Mutating a minibinder against a VapC toxin

The target, a type II toxin-antitoxin system VapC family toxin from Fodinibius, posed the problem of covering exposed aromatic and aliphatic side chains while accommodating the polar and charged groups beside them. The starting design, an 89-residue minibinder, met this surface with its first and third helices. All structures and binding effects described here came from prediction rather than measurement.

Target sequence: MSNYVIDASVALKWFIWEEGTEEAHQLLDQLNFFWVPDLFLTEIDAILTKKVRRGELEVSDAFQKRKVFRQLPYKIIPFEEISEFAFHLSTAFPVTFFDATYLAVAVDYEAIFYTADKRLVKGMVDSPFEENIGGLNY

Starting binder sequence: MDKEEFEELWFVAAMKVLVPAYPEQMKEYGLNEEEFDEALEEFNKKLSDYENGKATIEEVSEAFKKLTRVLFKSFRDYKEEKEEEEEKK

Here is the predicted structure of the unmutated complex.
């Protein structure tokens, strides 16, 4: 059994087929669990609306993908439970506050934050939380 | 996993959401209907068998991987066609 935290860009590869989609699907294992901060839902909507504005996705398709995405049974963690820890992480390590919320969830729930951001993963090497973050390789 | 016996696995709950959405998602990518229909039928049977105690979760996972292999092939073919079109513009 493995506990994962994923950011919005990784999760959307399950629904919007692009580079890295096959690797993201490998996370769909029979015993995996997915934890996310509530910011995750905001980021999904931001990405979908941006794709529509760029002409990369039709409005009706974006609404349908949003509906399907929100039906998945993520374990959603309220911001107030992790905000102070995320603040400390972002001030002590080279991570943005938003990335720190994902990492804070991963640390609190003994999970691995999987991300496509290789720079973020590299920035956490040799930290006490190195084992709570991993790279999606593609 | 030390969850209650009746808790549905995340994977199973996710498959019930993701798999039915694939046909609509893949219309743009030229989905191979025959191979997809065959893999989808196998997956749906394995999922049903699993829920009735006649199959293992590993068998469901295998059926899912076969289904996604068909989808990934269609996606790769689409990407190659799109790249050829970009070169012609």
């Amino acid at each position: 059994m493995s506990n994962y935290v994923i950011d919005a860009s990784v999760a959307l590869k399950w629904f919007i087929w692009e580079e890295g989609t096959e690797e993201a699907h490998q996370l769909l294992d029979q015993l995996n669990f997915f934890w996310v901060p509530d910011l995750f839902l905001t980021e999904i909507d931001a990405i979908l609306t941006k794709k529509v504005r760029r002409g990369e996705l039709e409005v009706s398709d974006a609404f349908q993908k949003r509906k399907v995405f929100r039906q998945l049974p993520y374990k959603i963690i309220p911001f107030e439970e992790i905000s102070e820890f995320a603040f400390h992480l972002s001030t002590a390590f080279p991570v943005t506050f938003f990335d720190a919320t994902y990492l804070a969830v991963a640390v609190d729930y003994e999970a691995i934050f999987y991300t496509a951001d290789k720079r973020l993963v590299k920035g956490m090497v040799d930290s006490p939380f190195e084992e709570n973050i991993g790279g999606l390789n593609y | 996993m030390d969850k209650e016996e009746f808790e549905e696995l995340w994977f199973v709950a996710a498959m019930k959401v993701l798999v039915p959405a694939y046909p609509e998602q893949m219309k743009e990518y030229g989905l191979n209907e025959e191979e997809f229909d065959e893999a989808l039928e196998e997956f749906n049977k394995k999922l049903s068998d699993y829920e009735n105690g006649k199959a293992t979760i590993e068998e469901v996972s295998e059926a899912f991987k076969k289904l996604t292999r068909v989808l990934f092939k269609s996606f790769r073919d689409y990407k190659e066609e799109k790249e050829e079109e970009e070169e012609k513009k």

Each trial mutated the reference, meaning the best design so far, and was compared with it. Mutations always refer to binder residues and were carried forward only when they produced a new reference.

Trial 1. V17P replaced a first-helix valine that packed against target V68 and L72. The variant was expected to be a much weaker binder, and no reliable complex emerged. Proline lacks a backbone amide hydrogen and probably distorted the helix.

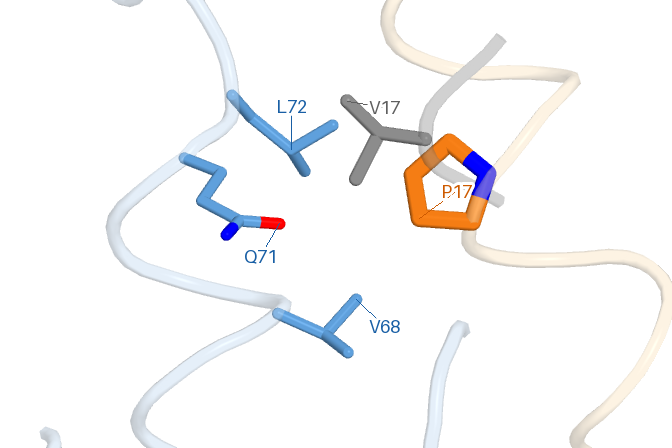
V17P near target V68, Q71 and L72, with the old side chain gray, the new one orange and target residues blue. Here and below, any dashes link polar atoms that lie close in one sampled model; the discussion ignores those that don't recur across predictions.

Trial 2. K3M+V17A+F72L changed a lysine grazing target F33, the same valine, and a third-helix phenylalanine lying against target W17, E22 and H25. A far weaker binder was expected, with no dependable placement on the target. Shrinking two hydrophobic side chains may have left too little packing, though neither change was isolated.

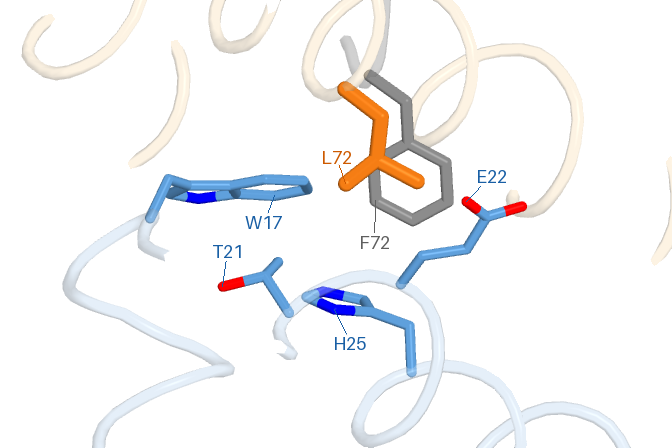
F72L with target W17, T21, E22 and H25.

Trial 3. In W10F+S61M+T68R, the first-helix tryptophan had touched target W14, L28, F34 and P73. On the third helix, the serine had hydrogen-bonded to target Q30 and the threonine had barely reached target H25. This design was expected to be a stronger binder and became the reference. F10 kept target W14, F34 and P73, gave up L28, and added L72 and Y74. M61 rested on target Q30 and L31, while R68 lay along target H25 and Q26 and formed a salt bridge with D29. A better-fitting ring, extra nonpolar contact and charge pairing could each have helped.

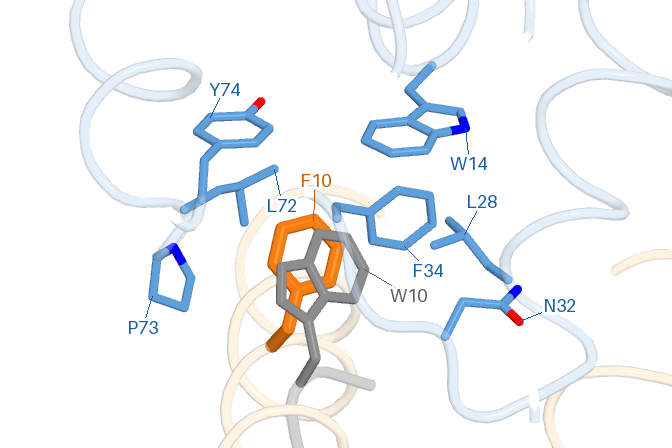
W10F among target W14, L28, F34, L72, P73 and Y74.

Trial 4. F10I+Q25M+F72S altered the new phenylalanine, a first-helix glutamine hydrogen-bonded to target W17 and the F15 backbone, and the ring covering target W17, T21, E22 and H25. The expected result was a weaker binder. I10 reached only target F33 and P73, M25 packed without hydrogen bonds, and S72 lost target T21 and H25. Packing gained elsewhere apparently could not make up for these losses.

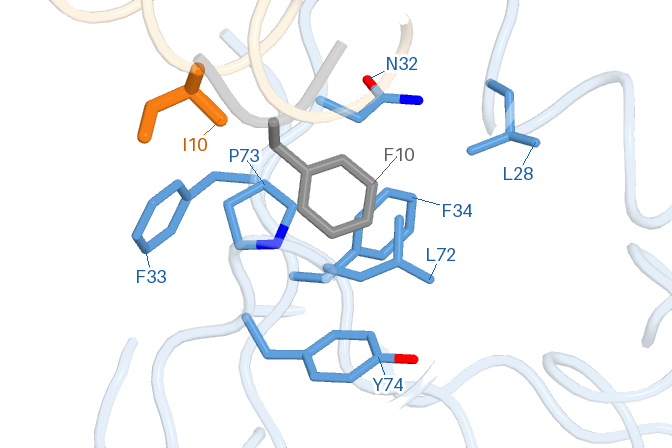
F10I with target F33, F34, L72, P73 and Y74.

Trial 5. K3W+E7I+F72L replaced a lysine that hydrogen-bonded to target N3 and touched F33, a first-helix glutamate against target M1, L31, N32 and F33, and the third-helix ring again. The variant was expected to be a much weaker binder. W3 only brushed the target, I7 lost target N32, and L72 lost target T21 and H25. Binder Y22 and Q25 also gave up hydrogen bonds, suggesting a looser fit around target W17 and H25.

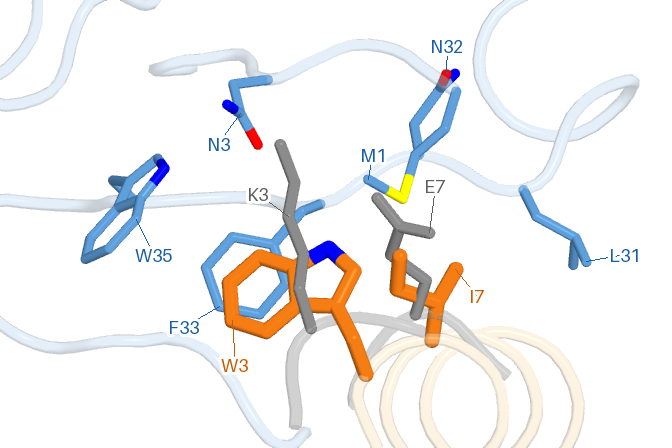
E7I and K3W near target M1, N3, L31, N32, F33 and W35.

Trial 6. L9R+Y22V+L31V changed a leucine on target P73, a tyrosine that packed on target W17 and hydrogen-bonded to H25, and a loop leucine skimming target W17. Expected to be a far weaker binder, this design had no trustworthy bound arrangement. Removing the tyrosine's ring and hydroxyl, or placing a charge beside the proline, could have been responsible.

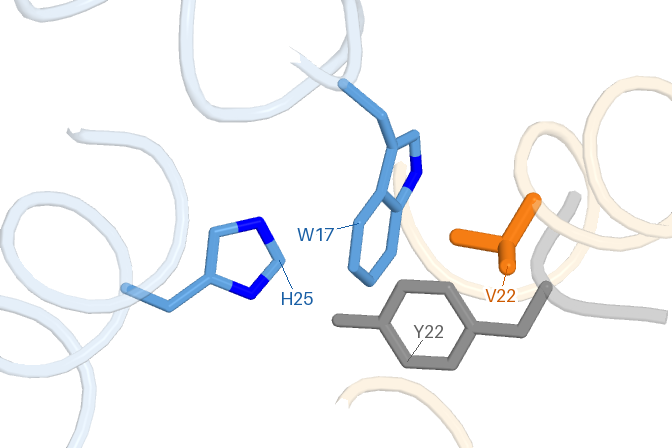
Y22V beside target W17 and H25.

Trial 7. F11K+V17F+F75R involved residues packed against target L31, against F15, V68 and L72, and against W17, respectively. A much weaker binder was expected, and the complex could not be modelled with confidence. Two hydrophobic contact residues had become charged, and a ring may have crowded the valine's space.

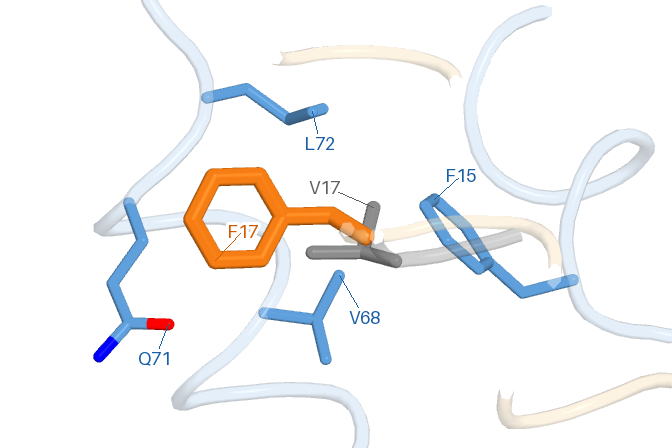
V17F with target F15, V68, Q71 and L72.

Trial 8. E4V+V17I+Y22R changed a glutamate without a steady partner, the valine on target F15, V68 and L72, and the tyrosine on target W17 and H25. The design was expected to be a far weaker binder and lacked a credible binding geometry. Isoleucine is a modest change, so losing the tyrosine, as in trial 6, was a plausible but unproven cause.

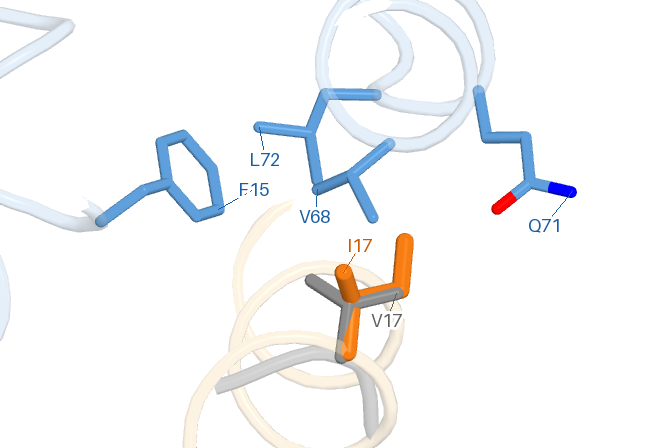
V17I with target F15, V68, Q71 and L72.

Trial 9. L18H+Q25S+M61I replaced a first-helix leucine on target W14 and F15, the hydrogen-bonding glutamine, and the methionine on target Q30 and L31. Together they were expected to give a weaker binder. H18 kept both aromatic neighbours, reached target H25 and hydrogen-bonded to the W14 backbone. However, S25 had no steady contact and I61 lost target Q30, so shorter reach may have outweighed the new bond.

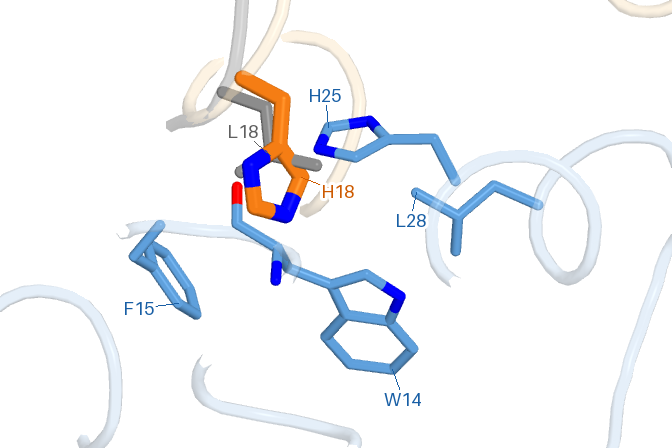
L18H among target W14, F15, H25 and L28.

Trial 10. K3D+E28K+F75M changed the lysine at target N3 and F33, a first-helix glutamate with no lasting contact, and a third-helix phenylalanine on target W17. The combination was expected to be a stronger binder and became the reference. D3 stayed against target F33 and formed a salt bridge with target K75, M75 kept target W17, and K28 found no partner. The charge reversal near the target lysine may have helped, although it was not tested alone and some contacts elsewhere disappeared.

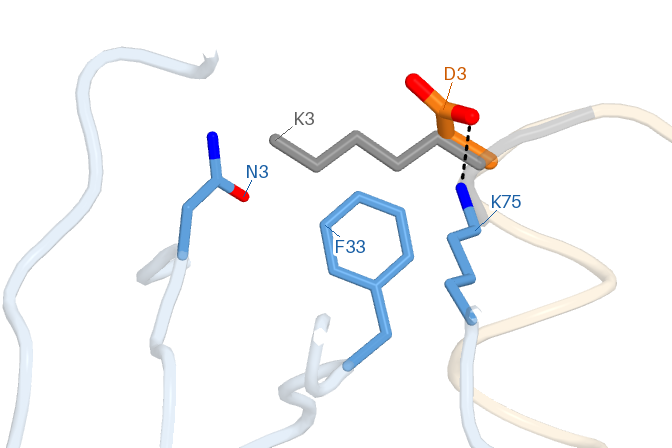
K3D near target N3, F33 and K75.

Trial 11. A14V enlarged a first-helix alanine resting on target L28. A weaker binder was expected. V14 kept that contact and added target L72, so the contacts did not explain the decline.

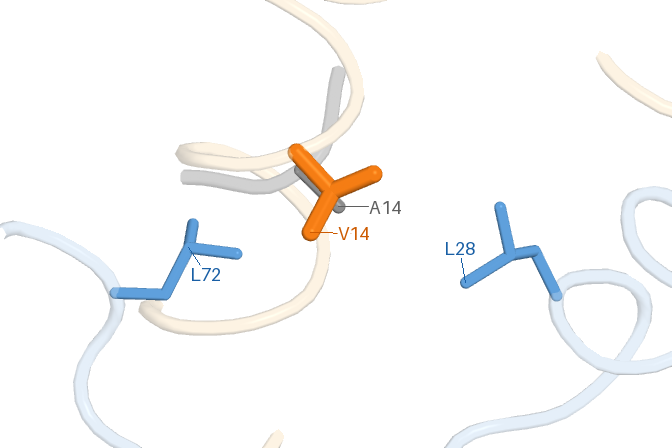
A14V with target L28 and L72.

Trial 12. E7A shortened the glutamate lying against target L31, N32 and F33. This variant, expected to be a stronger binder, became the reference. A7 touched target M1 and L31. Alanine favors helices and avoids the cost of partly burying a carboxylate without a salt bridge, and either effect could explain the gain.

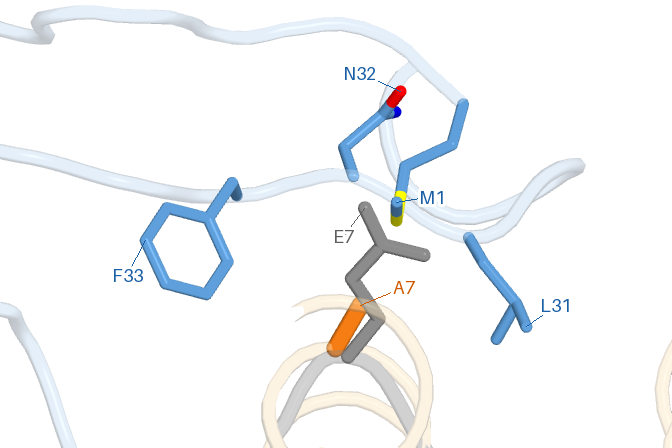
E7A near target M1, L31, N32 and F33.

Trial 13. L18A trimmed the leucine against target W14 and F15. The mutation was expected to make a much weaker binder. A18 retained only target F15, probably leaving a gap beside the tryptophan that new contacts elsewhere could not offset.

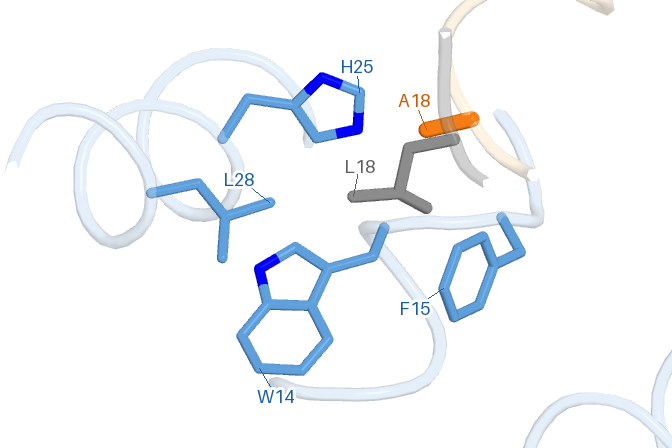
L18A with target W14, F15, H25 and L28.

Trial 14. F6L+A7L+L18A changed a first-helix phenylalanine on target F33, P73 and K75, the alanine on target M1 and L31, and the leucine on target W14 and F15. The expectation was a far weaker binder. L6 kept the same partners and L7 added target N32 and F33, but A18 again lost target W14. Given trial 13, L18A could have accounted for the decline by itself.

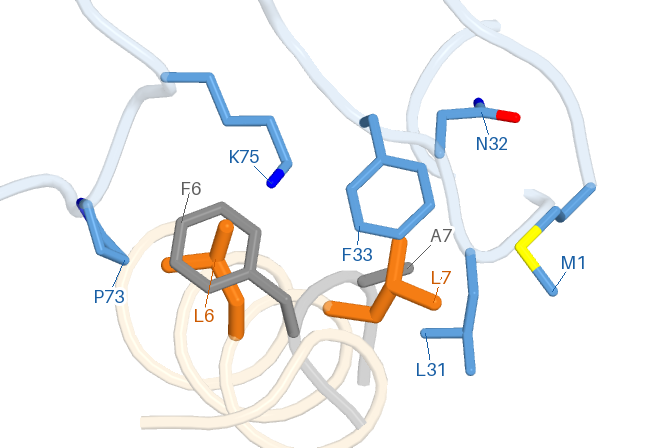
A7L and F6L near target M1, L31, N32, F33, P73 and K75.

Trial 15. A14V again replaced the alanine on target L28, now in a reference carrying E7A. This time the variant was expected to be a comparable binder, and the reference stayed. V14 shifted to target F15 and L72, while binder L18 lost target W14. Across both backgrounds, the extra bulk brought no predicted benefit.

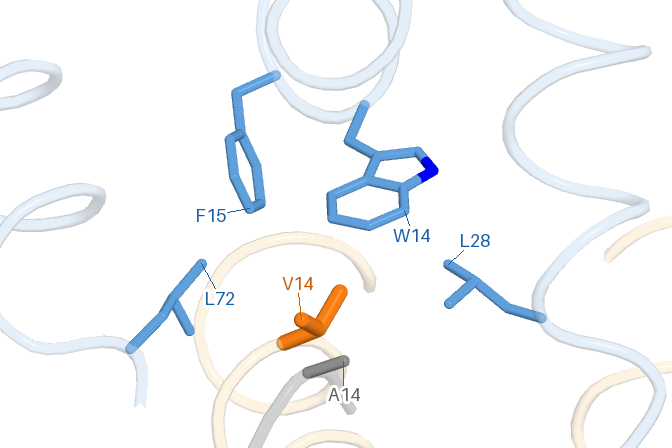
A14V among target W14, F15, L28 and L72.

Trial 16. M61R exchanged the methionine on target Q30 and L31. An about equally strong binder was expected, leaving the reference in place. R61 preserved that packing, reached target D29, and hydrogen-bonded to its backbone and to Q30. The new bonds may only have repaid the cost of taking arginine out of water.

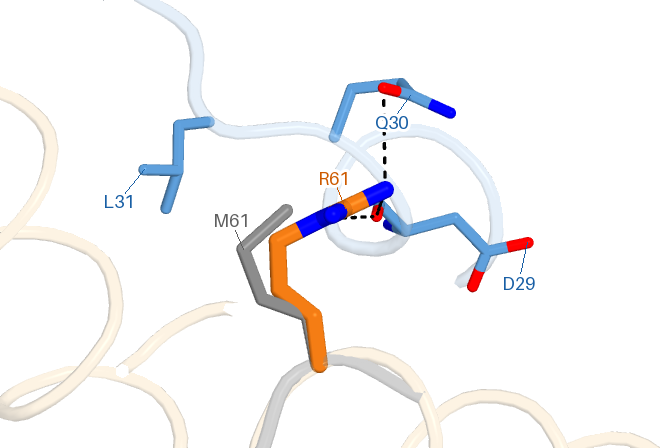
M61R beside target D29, Q30 and L31.

Trial 17. F6H+R68I+F72H replaced the ring on target F33, P73 and K75, the arginine salt-bridged to target E22 and D29, and the ring across target W17, T21, E22 and H25. The design was expected to be a much weaker binder. H6 hydrogen-bonded to the target P73 backbone and H72 to target H25, but H72 lost target W17 and T21, and I68 touched only target H25. The hydrogen bonds seemed a poor trade for salt bridges and aromatic packing.

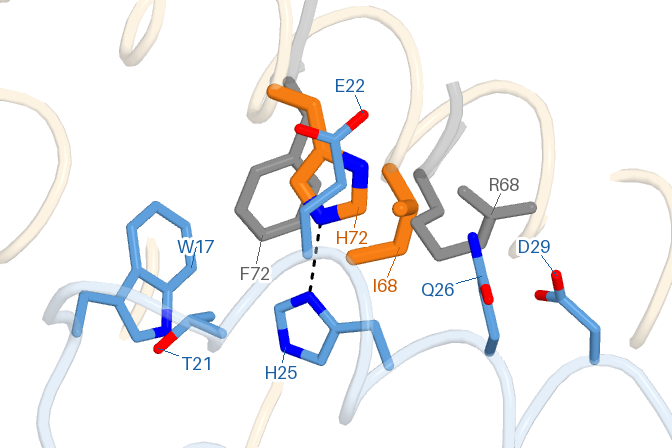
F72H and R68I with target W17, T21, E22, H25, Q26 and D29.

Trial 18. V17T introduced a hydroxyl into the side chain on target F15, V68 and L72. The variant was expected to be neither a clearly stronger nor a clearly weaker binder, and it was not kept. T17 touched target V68 and Q71. Threonine's valine-like shape may explain why it was tolerated.

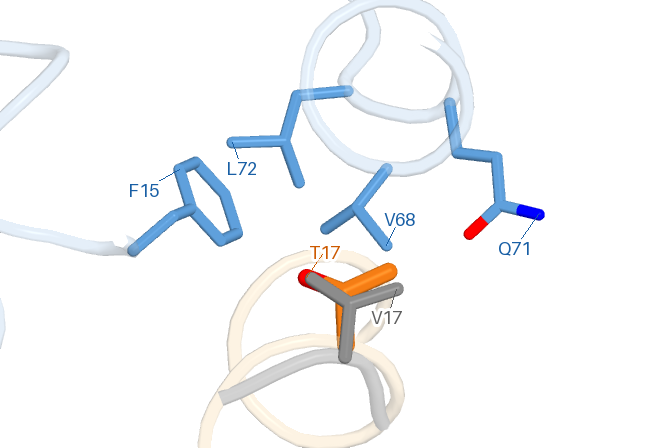
V17T near target F15, V68, Q71 and L72.

Trial 19. L18A+I57F+F72L altered the leucine on target W14 and F15, a third-helix isoleucine on target L31, and the ring spanning target W17, T21, E22 and H25. A far weaker binder was expected. F57 kept target L31, but A18 lost target W14 and L72 lost target T21 and H25. L18A had been costly alone, so the other mutations' contributions remained uncertain.

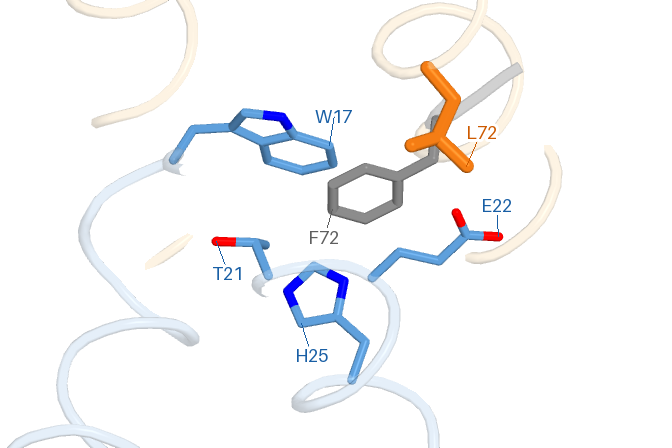
F72L against target W17, T21, E22 and H25.

The best design overall was the reference from trial 12, carrying K3D+E7A+W10F+E28K+S61M+T68R+F75M. It was expected to be a much stronger binder than the starting design, and its interface was predicted with confidence.

Final binder sequence: MDDEEFAELFFVAAMKVLVPAYPEQMKKYGLNEEEFDEALEEFNKKLSDYENGKATIEEVMEAFKKLRRVLFKSMRDYKEEKEEEEEKK

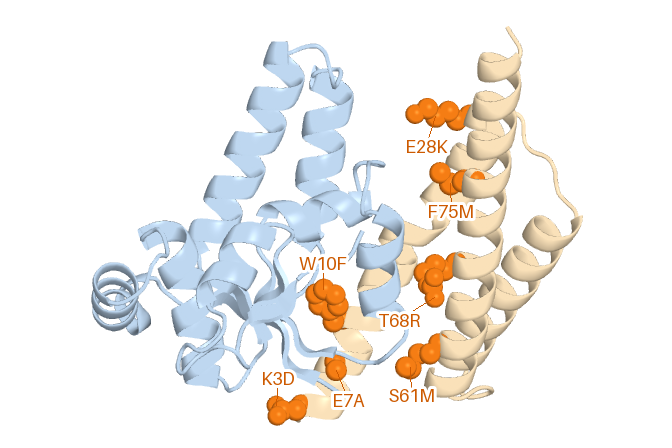
The final complex, with the target pale blue, the binder pale orange and side chains differing from the start as orange spheres.

For this target, the predictions favored a first helix with well-fitted hydrophobic side chains: F10 among target W14, F34, L72, P73 and Y74, and L18 against target W14 and F15. Alanine suited positions 7 and 14, while position 17 accepted valine or the similarly shaped threonine. Around target W17 and H25, the predictions favored keeping aromatic Y22 and F72 and the long polar Q25, although these were changed only in combinations.

At the polar edge, the favored design placed R68 between target E22 and D29, and position 61 accepted a long side chain, methionine or arginine. Aspartate at position 3 belonged to a favorable combination, but its salt bridge to target K75 did not persist in the final model. The clearest things to avoid were proline at position 17, alanine at position 18 and glutamate at position 7. Extra contacts or hydrogen bonds did not by themselves ensure stronger predicted binding.